# Mutating a nanobody against a cyanobacterial anti-sigma regulatory factor

The target is an anti-sigma regulatory factor from Cyanophyceae: MPKHYHLSVNSDLNNLPKVLDWFQQLHPTRVAEQEWLECQIALAEGFTNAVSHAHQSLPPTTPIQLELGIELDHVEIRIWDQGPTFDLRQYLQHHPTFPSQDMGGGRGLLLINRIADNVQYRRIDNCQNCLSIVKYLSLNEPIH

The starting nanobody, numbered sequentially along its chain: EVQLVESGGGLVQAGGSLRLSCVASGIGANLDYMAWYRQPPGNERDWVATIYYSLTLYADSVKGRFTVSRDNAKNTLYLQMNSLEPEDTATYYCWDGEYDIWGQGTLVTVSS

Co-folded model of the target and the binder:
């Protein structure tokens, strides 16, 4: 049965440990620990991007909504922000696969793109953006 | 560009200990997202441990025996390996997850 979870936190990097603890507690036993850590890293980078870049000009009390969908063969992480629109596809096309030392921001988006199987950033409801991170899972193999 | 150099491998008897080092150098080098892998003779490369900021994770086969740590002042990642077993014999590789860069490896041989 697919499972869906949510968490709402203020736009404050001090909430990162809470976000990561929430995600860790939801780790399904069928998913290898290394794969779950990669998803956790993608969540960390996405949350940090929402706080530090998308909400750069917004009050720290502006909420960030987090969603986690767990399916048999994949997970989807959704991070909702209230910042301005941003063309992620164009950004990824114009930047290298790995960051340079001169990049002040956006380094996390490059890492998310390397971790995830699919990454989309969409404008929804004319006032919100949703970063969708999809990772397909290698299920634990039977003994045989 | 970022480069990784492993050292500290060698021959050790079962039950012994070794500490591996991985020195990161080059513009932009940091230790924020690093891992250790190993490749046993004639086998595929296996994940050993990851460190991401304050988070650490270990493969089941090494939990309680291996510890990953870092010294940011020396730009060095460590793998402390205790209670070594012959099955730990492998070439050990350092990996930088931010840049997707590998070191050259250091050989660990555990004799019975």
């Amino acid at each position: 049965m697919p499972k869906h979870y949510h968490l709402s936190v203020n736009s404050d990097l001090n909430n990162l440990p809470k976000v990561l603890d929430w995600f860790q507690q939801l780790h399904p036993t069928r998913v290898a620990e290394q794969e779950w850590l990669e998803c956790q890293i993608a969540l960390a980078e996405g949350f940090t991007n929402a706080v530090s870049h998308a909400h750069q000009s917004l009050p720290p009390t502006t909420p960030i909504q987090l969603e986690l969908g767990i399916e048999l063969d994949h997970v989807e992480i959704r991070i909702w922000d209230q910042g301005p629109t941003f063309d992620l596809r164009q950004y990824l096309q114009h930047h290298p696969t790995f960051p340079s030392q001169d990049m002040g921001g956006g380094r996390g988006l490059l890492l998310i793109n390397r971790i995830a199987d699919n990454v989309q950033y969409r404008r929804i409801d004319n006032c919100q953006n949703c970063l969708s991170i999809v990772k397909y899972l290698s299920l634990n193999e039977p003994i045989h | 560009e970022v480069q990784l150099v492993e050292s500290g491998g060698g021959l050790v008897q079962a039950g012994g200990s070794l500490r591996l080092s991985c020195v990161a150098s080059g513009i932009g080098a940091n230790l924020d997202y690093m891992a250790w892998y190993r490749q046993p003779p004639g086998n595929e490369r296996d994940w050993v441990a990851t460190i991401y900021y304050s988070l650490t994770l270990y493969a089941d086969s090494v939990k309680g025996r291996f510890t990953v740590s870092r010294d940011n002042a020396k730009n060095t990642l460590y793998l402390q390996m205790n209670s070594l077993e012959p099955e730990d014999t492998a070439t050990y590789y350092c990996w930088d997850g931010e840049y997707d860069i590998w070191g050259q490896g250091t050989l660990v041989t555990v004799s019975s």

Every structure and binding outcome here comes from a model, not from a measurement.

## Tyr33 to Val

Problem: The binder's Tyr33, in CDR1, rests against the target's Ile41 and Leu111. What does mutating it to Val do to affinity?

Solution: Predicted affinity falls sharply. No reliable pose emerges, perhaps because valine is too short to reach this hydrophobic pair.

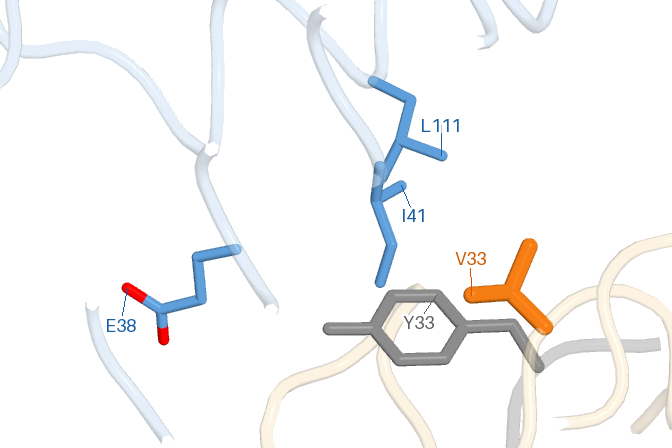
Tyr33 (gray) to Val (orange), with target Glu38, Ile41 and Leu111 in blue. Throughout, dashed lines are the polar contacts of just the one model drawn; some don't hold up in repeat predictions, and the text doesn't count them.

## Tyr52 to Met

Problem: In CDR2, Tyr52 contacts the target's Ile41 and Ala44 and hydrogen-bonds to its Glu45. Would the nanobody bind better or worse with Met here?

Solution: Much worse, the model suggests. The binder's placement becomes uncertain, plausibly because methionine supplies neither the rigid ring nor the hydroxyl.

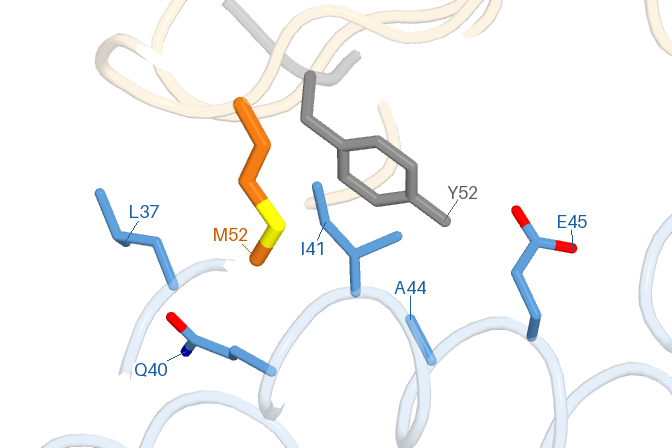
Tyr52 to Met, beside target Ile41, Ala44 and Glu45.

## Gly97 to Gln

Problem: The backbone of Gly97, in CDR3, hydrogen-bonds to target Arg114. Would Gln tighten or loosen the grip?

Solution: It is predicted to loosen it greatly. There is no dependable pose, but a side chain may crowd the interface or disturb the loop's shape.

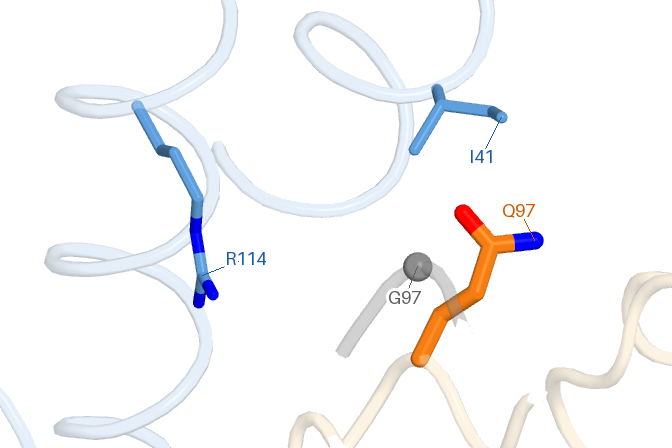
Gly97 to Gln, near target Ile41 and Arg114.

## Tyr53 to Lys

Problem: Tyr53, in CDR2, makes no consistent target contact. Would Lys be expected to raise or lower binding?

Solution: Raise it, most likely, and this variant becomes the current lead. Lys53 only grazes target Glu45, so the benefit may come from general charge attraction.

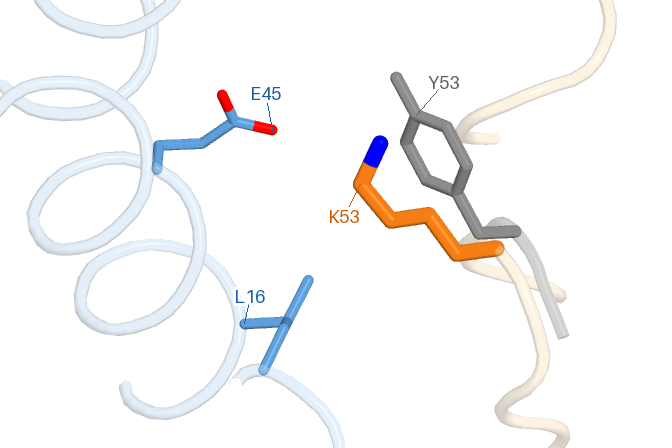
Tyr53 to Lys, with target Leu16 and Glu45.

## Tyr99 to Phe

Problem: Tyr99, in CDR3, leans on target Pro99. How does mutating it to Phe affect affinity?

Solution: Predicted affinity hardly moves, so Tyr stays. The ring now meets target Phe98, and binder Gly28 gains a backbone hydrogen bond to target Arg107. The hydroxyl seems dispensable.

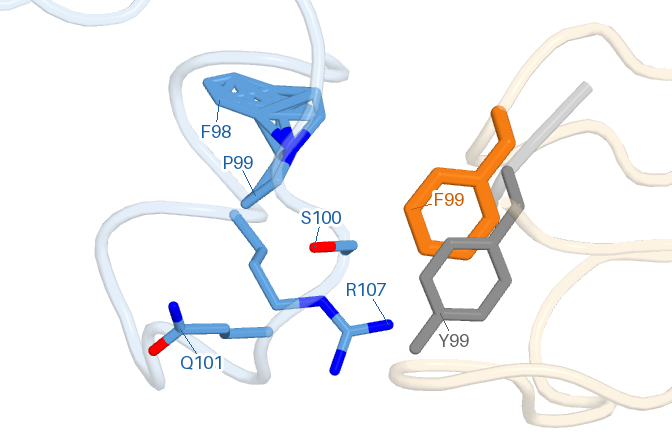
Tyr99 to Phe, near target Phe98, Pro99 and Arg107.

## Thr50 to Leu

Problem: Thr50, in CDR2, sits against target Leu37. Is binding better or worse with Leu?

Solution: Far worse, by prediction. The model cannot settle on a pose; leucine may be too bulky for this spot.

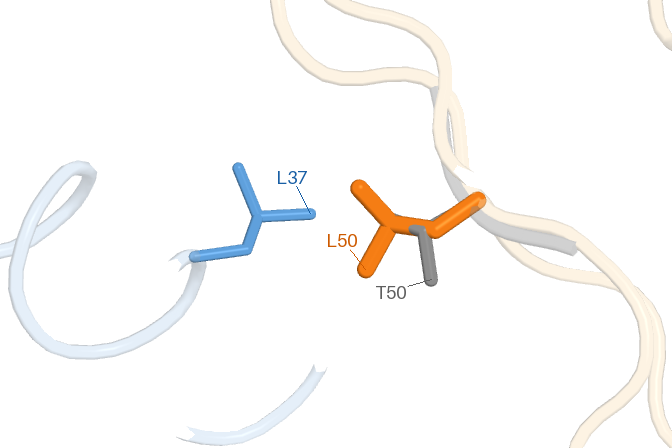
Thr50 to Leu, overlaid on the earlier design's pose beside target Leu37.

## Tyr33 to Trp

Problem: Would replacing binder Tyr33, which spans target Ile41 and Leu111, with Trp tighten or loosen the hold?

Solution: The modelled hold loosens markedly. Trp33 keeps target Ile41 but trades Leu111 for Ile115, suggesting that a ring's exact fit matters here.

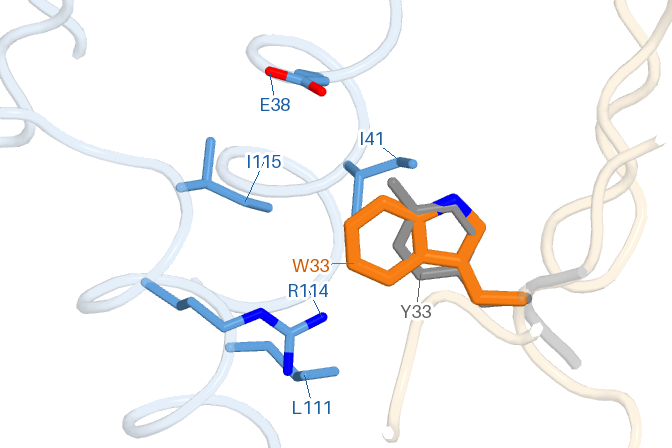
Tyr33 to Trp, with target Ile41, Leu111 and Ile115.

## Lys53 to Arg and Gly97 to Gln

Problem: Binder Lys53 brushes target Glu45, while Gly97's backbone bonds to target Arg114. Should Arg53 with Gln97 raise or lower binding relative to the current lead?

Solution: Predicted binding is much lower, with no clear pose. Gln97 is the likely cause, given its effect alone, but Arg53 is never tested separately.

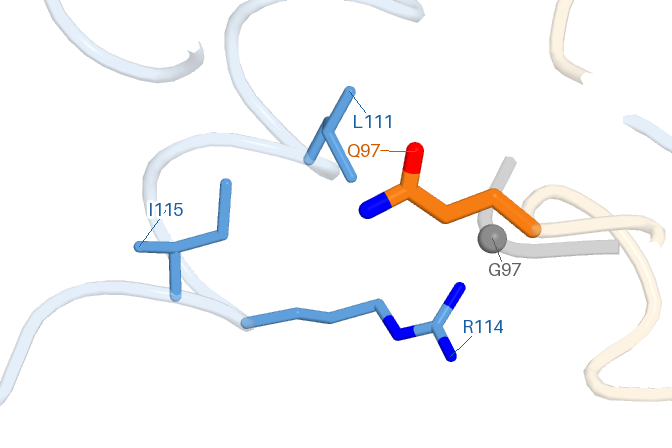
Gly97 to Gln, near target Leu111, Arg114 and Ile115.

## Glu98 to Asp

Problem: Glu98, in CDR3, forms a salt bridge with target Arg107 and a backbone hydrogen bond to target Arg114. What does Asp do to affinity?

Solution: It leaves computed affinity about the same and is not kept. The backbone bond survives while the salt bridge disappears, so that bridge probably contributes little.

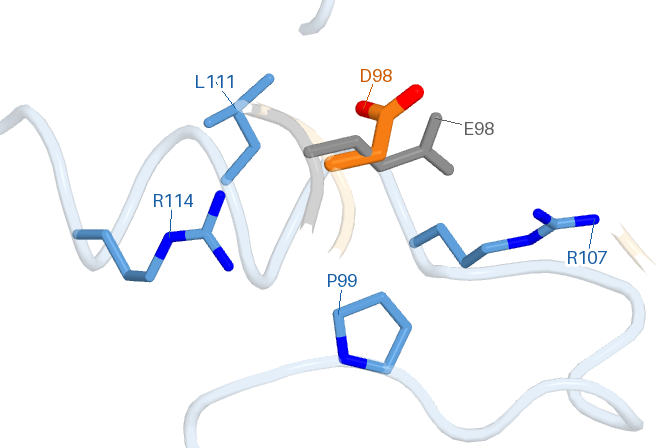
Glu98 to Asp, with target Arg107 and Arg114.

## Gly28 to Glu and Leu55 to Ser

Problem: Gly28 in CDR1 skims target Gln101, and Leu55 in CDR2 lies against target Gln40. Would Glu28 with Ser55 bind better or worse?

Solution: Far worse in the model, which finds no convincing pose. Lost glycine flexibility or lost leucine packing could each be responsible.

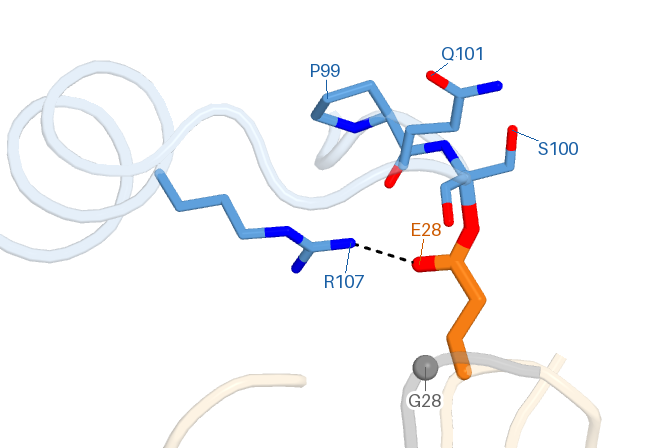
Gly28 to Glu, near target Pro99, Gln101 and Arg107.

## Asn30 to Asp and Glu98 to Leu

Problem: Asn30, in CDR1, has no regular target partner, while binder Glu98 engages target Arg107 and Arg114. Would Asp30 with Leu98 tighten or loosen the grip?

Solution: Tighten it, the model says, and both join the current lead. Leu98 keeps the backbone bond and nestles against target Pro99 and Arg107. Asp30 just reaches that arginine, and binder Lys53 now contacts target Leu16. Added packing and a relocated negative charge may both help, though neither mutation is tested alone.

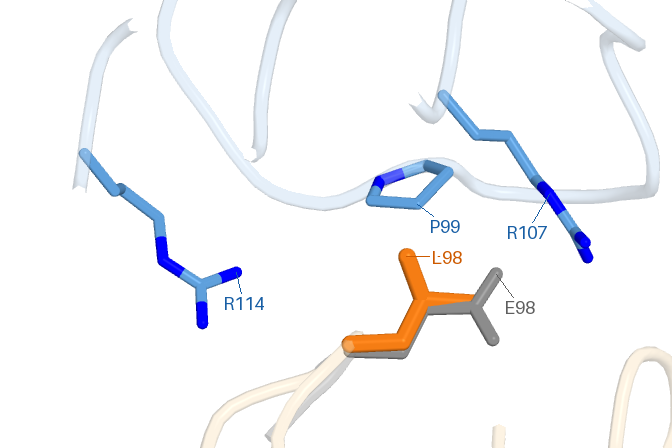
Glu98 to Leu, with target Pro99, Arg107 and Arg114.

## Leu98 to Ile

Problem: Binder Leu98 touches target Pro99 and Arg107 and bonds to Arg114. Would Ile be expected to raise or lower binding?

Solution: Neither, probably, so Leu stays. Ile98 loses only the contact with target Pro99, which appears to matter little.

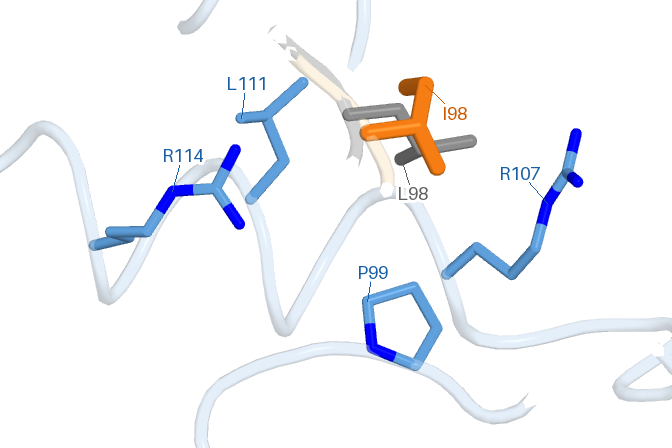
Leu98 to Ile, beside target Pro99, Arg107 and Arg114.

## Tyr52 to Thr

Problem: Binder Tyr52 covers target Ile41 and Ala44 and bonds to Glu45. What happens to affinity with Thr?

Solution: Predicted affinity drops steeply. Thr52 still hydrogen-bonds to target Glu45 and meets Leu111, but the pose shifts. Despite new contacts, including a salt bridge from binder Asp32 to target Arg107, the binder's Thr50, Lys53 and Leu55 lose their packing. A hydroxyl without the ring seems insufficient.

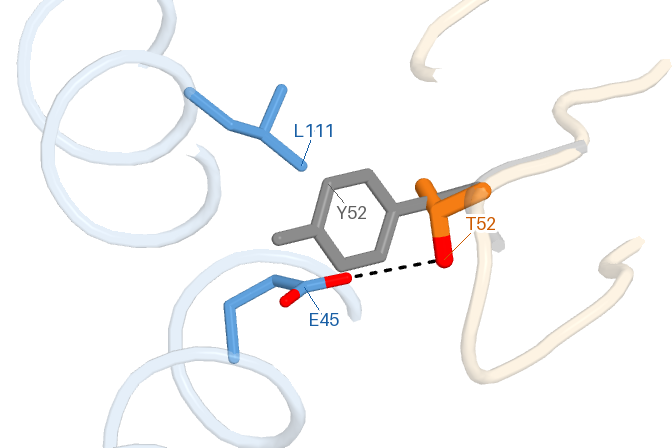
Tyr52 to Thr, with the old binder overlaid on the new pose near target Glu45 and Leu111.

## Leu98 to Phe

Problem: Would the nanobody bind better or worse if its Leu98, which contacts target Pro99, Arg107 and Arg114, became Phe?

Solution: Better, by prediction, making this the current lead. The ring lies against target Glu45, Arg107 and Leu111, and the backbone bond to Arg114 holds. Its broader surface probably bridges these helical residues better than Leu or Ile can.

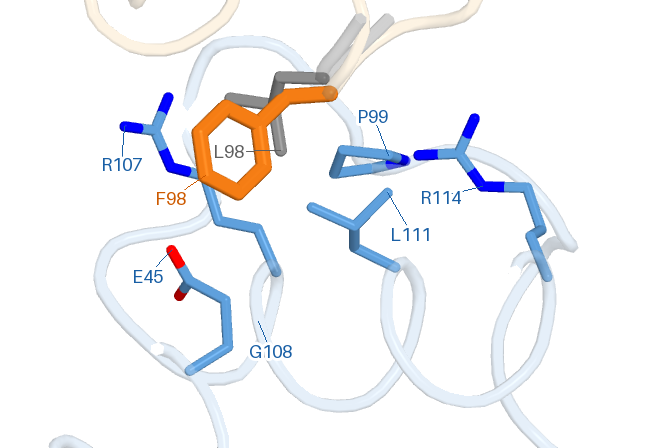
Leu98 to Phe, among target Glu45, Arg107, Leu111 and Arg114.

## Tyr33 to Gly and Phe98 to Ile

Problem: Binder Tyr33 touches target Ile41 and Leu111; binder Phe98 touches target Glu45, Arg107, Leu111 and Arg114. Would Gly33 with Ile98 tighten or loosen the grip?

Solution: The predicted grip is far looser, with no trustworthy pose. Removing both rings probably uncovers target Leu111, though each mutation's share is unknown.

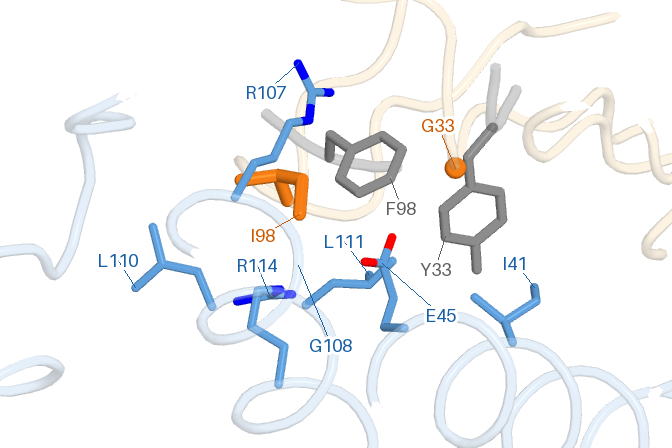
Tyr33 to Gly and Phe98 to Ile, near target Ile41, Glu45, Arg107 and Leu111.

## Tyr33 to Thr

Problem: Should Thr in place of binder Tyr33, over target Ile41 and Leu111, raise or lower binding?

Solution: It is expected to lower it substantially. The pose is unresolved; like valine, threonine probably cannot span the hydrophobic patch.

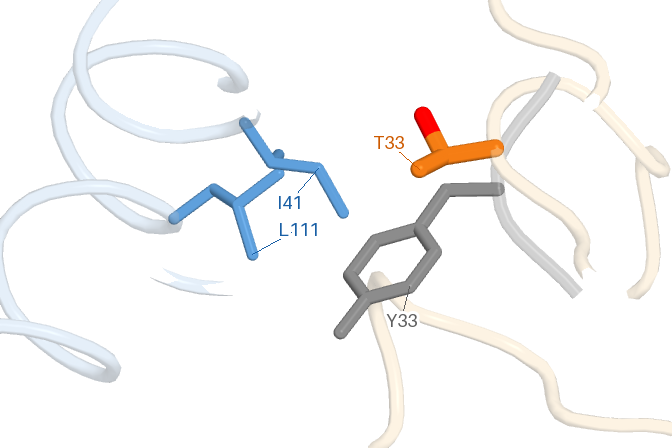
Tyr33 to Thr, with target Ile41 and Leu111.

## Tyr52 to Leu

Problem: Binder Tyr52 still engages target Ile41, Ala44 and Glu45. What does Leu do to affinity?

Solution: It greatly reduces computed affinity. Leu52 touches target Ile41 and Glu45 but loses Ala44 and the hydrogen bond. The pose shifts, so binder Lys53 gains a salt bridge to target Glu45 while binder Lys63 loses one to target Glu33. Hydrophobic bulk alone apparently cannot replace tyrosine.

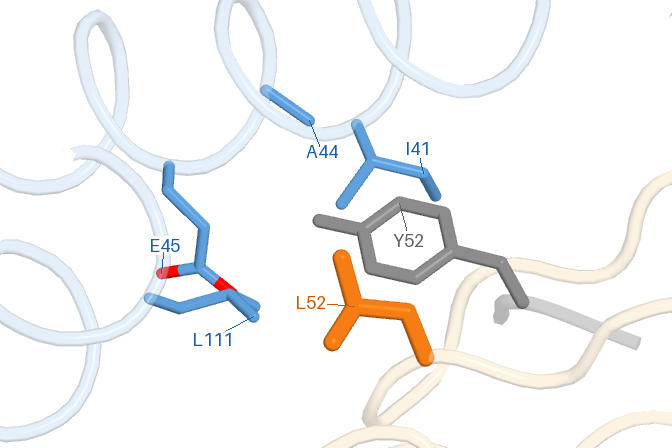
Tyr52 to Leu, beside target Ile41, Ala44 and Glu45.

## Tyr99 to Leu

Problem: Binder Tyr99 rests on target Pro99. Would Leu bind better or worse?

Solution: Neither; predicted binding is similar, and Tyr stays. Leu99 lightly brushes target Ser100 and Arg114, while binder Asp100 gains contact with that arginine, possibly compensating.

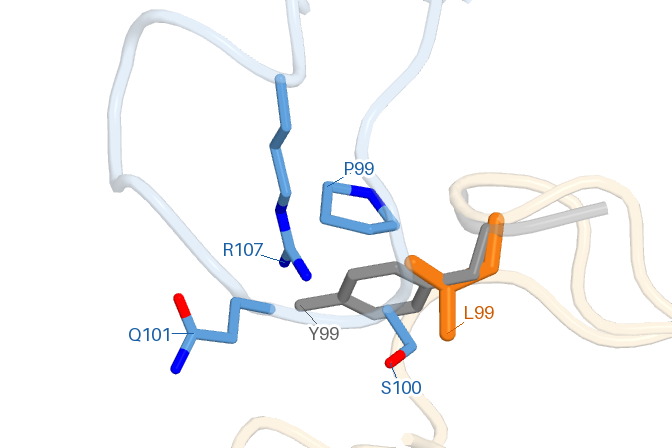
Tyr99 to Leu, near target Pro99, Ser100 and Gln101.

## What this target wants from a binder

The best design carries Asn30 to Asp, Tyr53 to Lys and Glu98 to Phe. Its interface is confidently modelled, and it is predicted to bind far better than the starting nanobody.

Its sequence: EVQLVESGGGLVQAGGSLRLSCVASGIGADLDYMAWYRQPPGNERDWVATIYKSLTLYADSVKGRFTVSRDNAKNTLYLQMNSLEPEDTATYYCWDGFYDIWGQGTLVTVSS

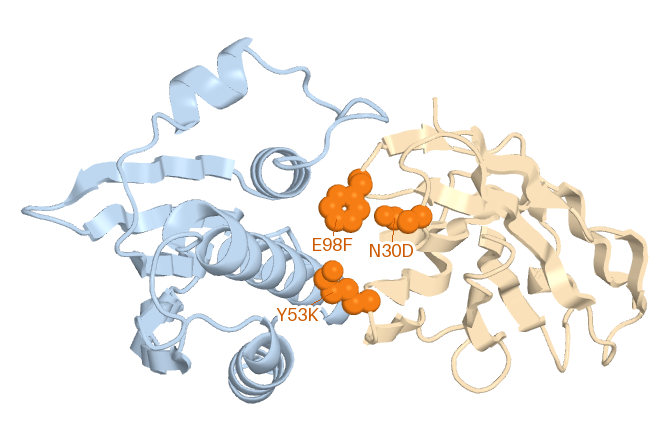
The final complex, with the target pale blue, the binder pale orange and the mutated side chains as orange spheres.

The predictions favor aromatic side chains against the target's helices. Binder Tyr33 covers target Ile41 and Leu111, while binder Tyr52 combines packing on target Ile41 and Ala44 with a hydrogen bond to Glu45. Every replacement tried for either fares far worse. At binder position 98, Phe does best, apparently because broad packing outweighs the original salt bridge.

They also favor Lys at binder position 53, which ends up against target Leu16. Binder Asp30 forms a salt bridge with target Arg107 in the final model, although its own contribution is untested. Binder position 99 is more forgiving, accepting Tyr, Phe or Leu.

The changes to avoid, on these predictions, are replacing the binder's Tyr33 or Tyr52, enlarging its Thr50 to Leu or Gly97 to Gln, and combining Glu28 with Ser55.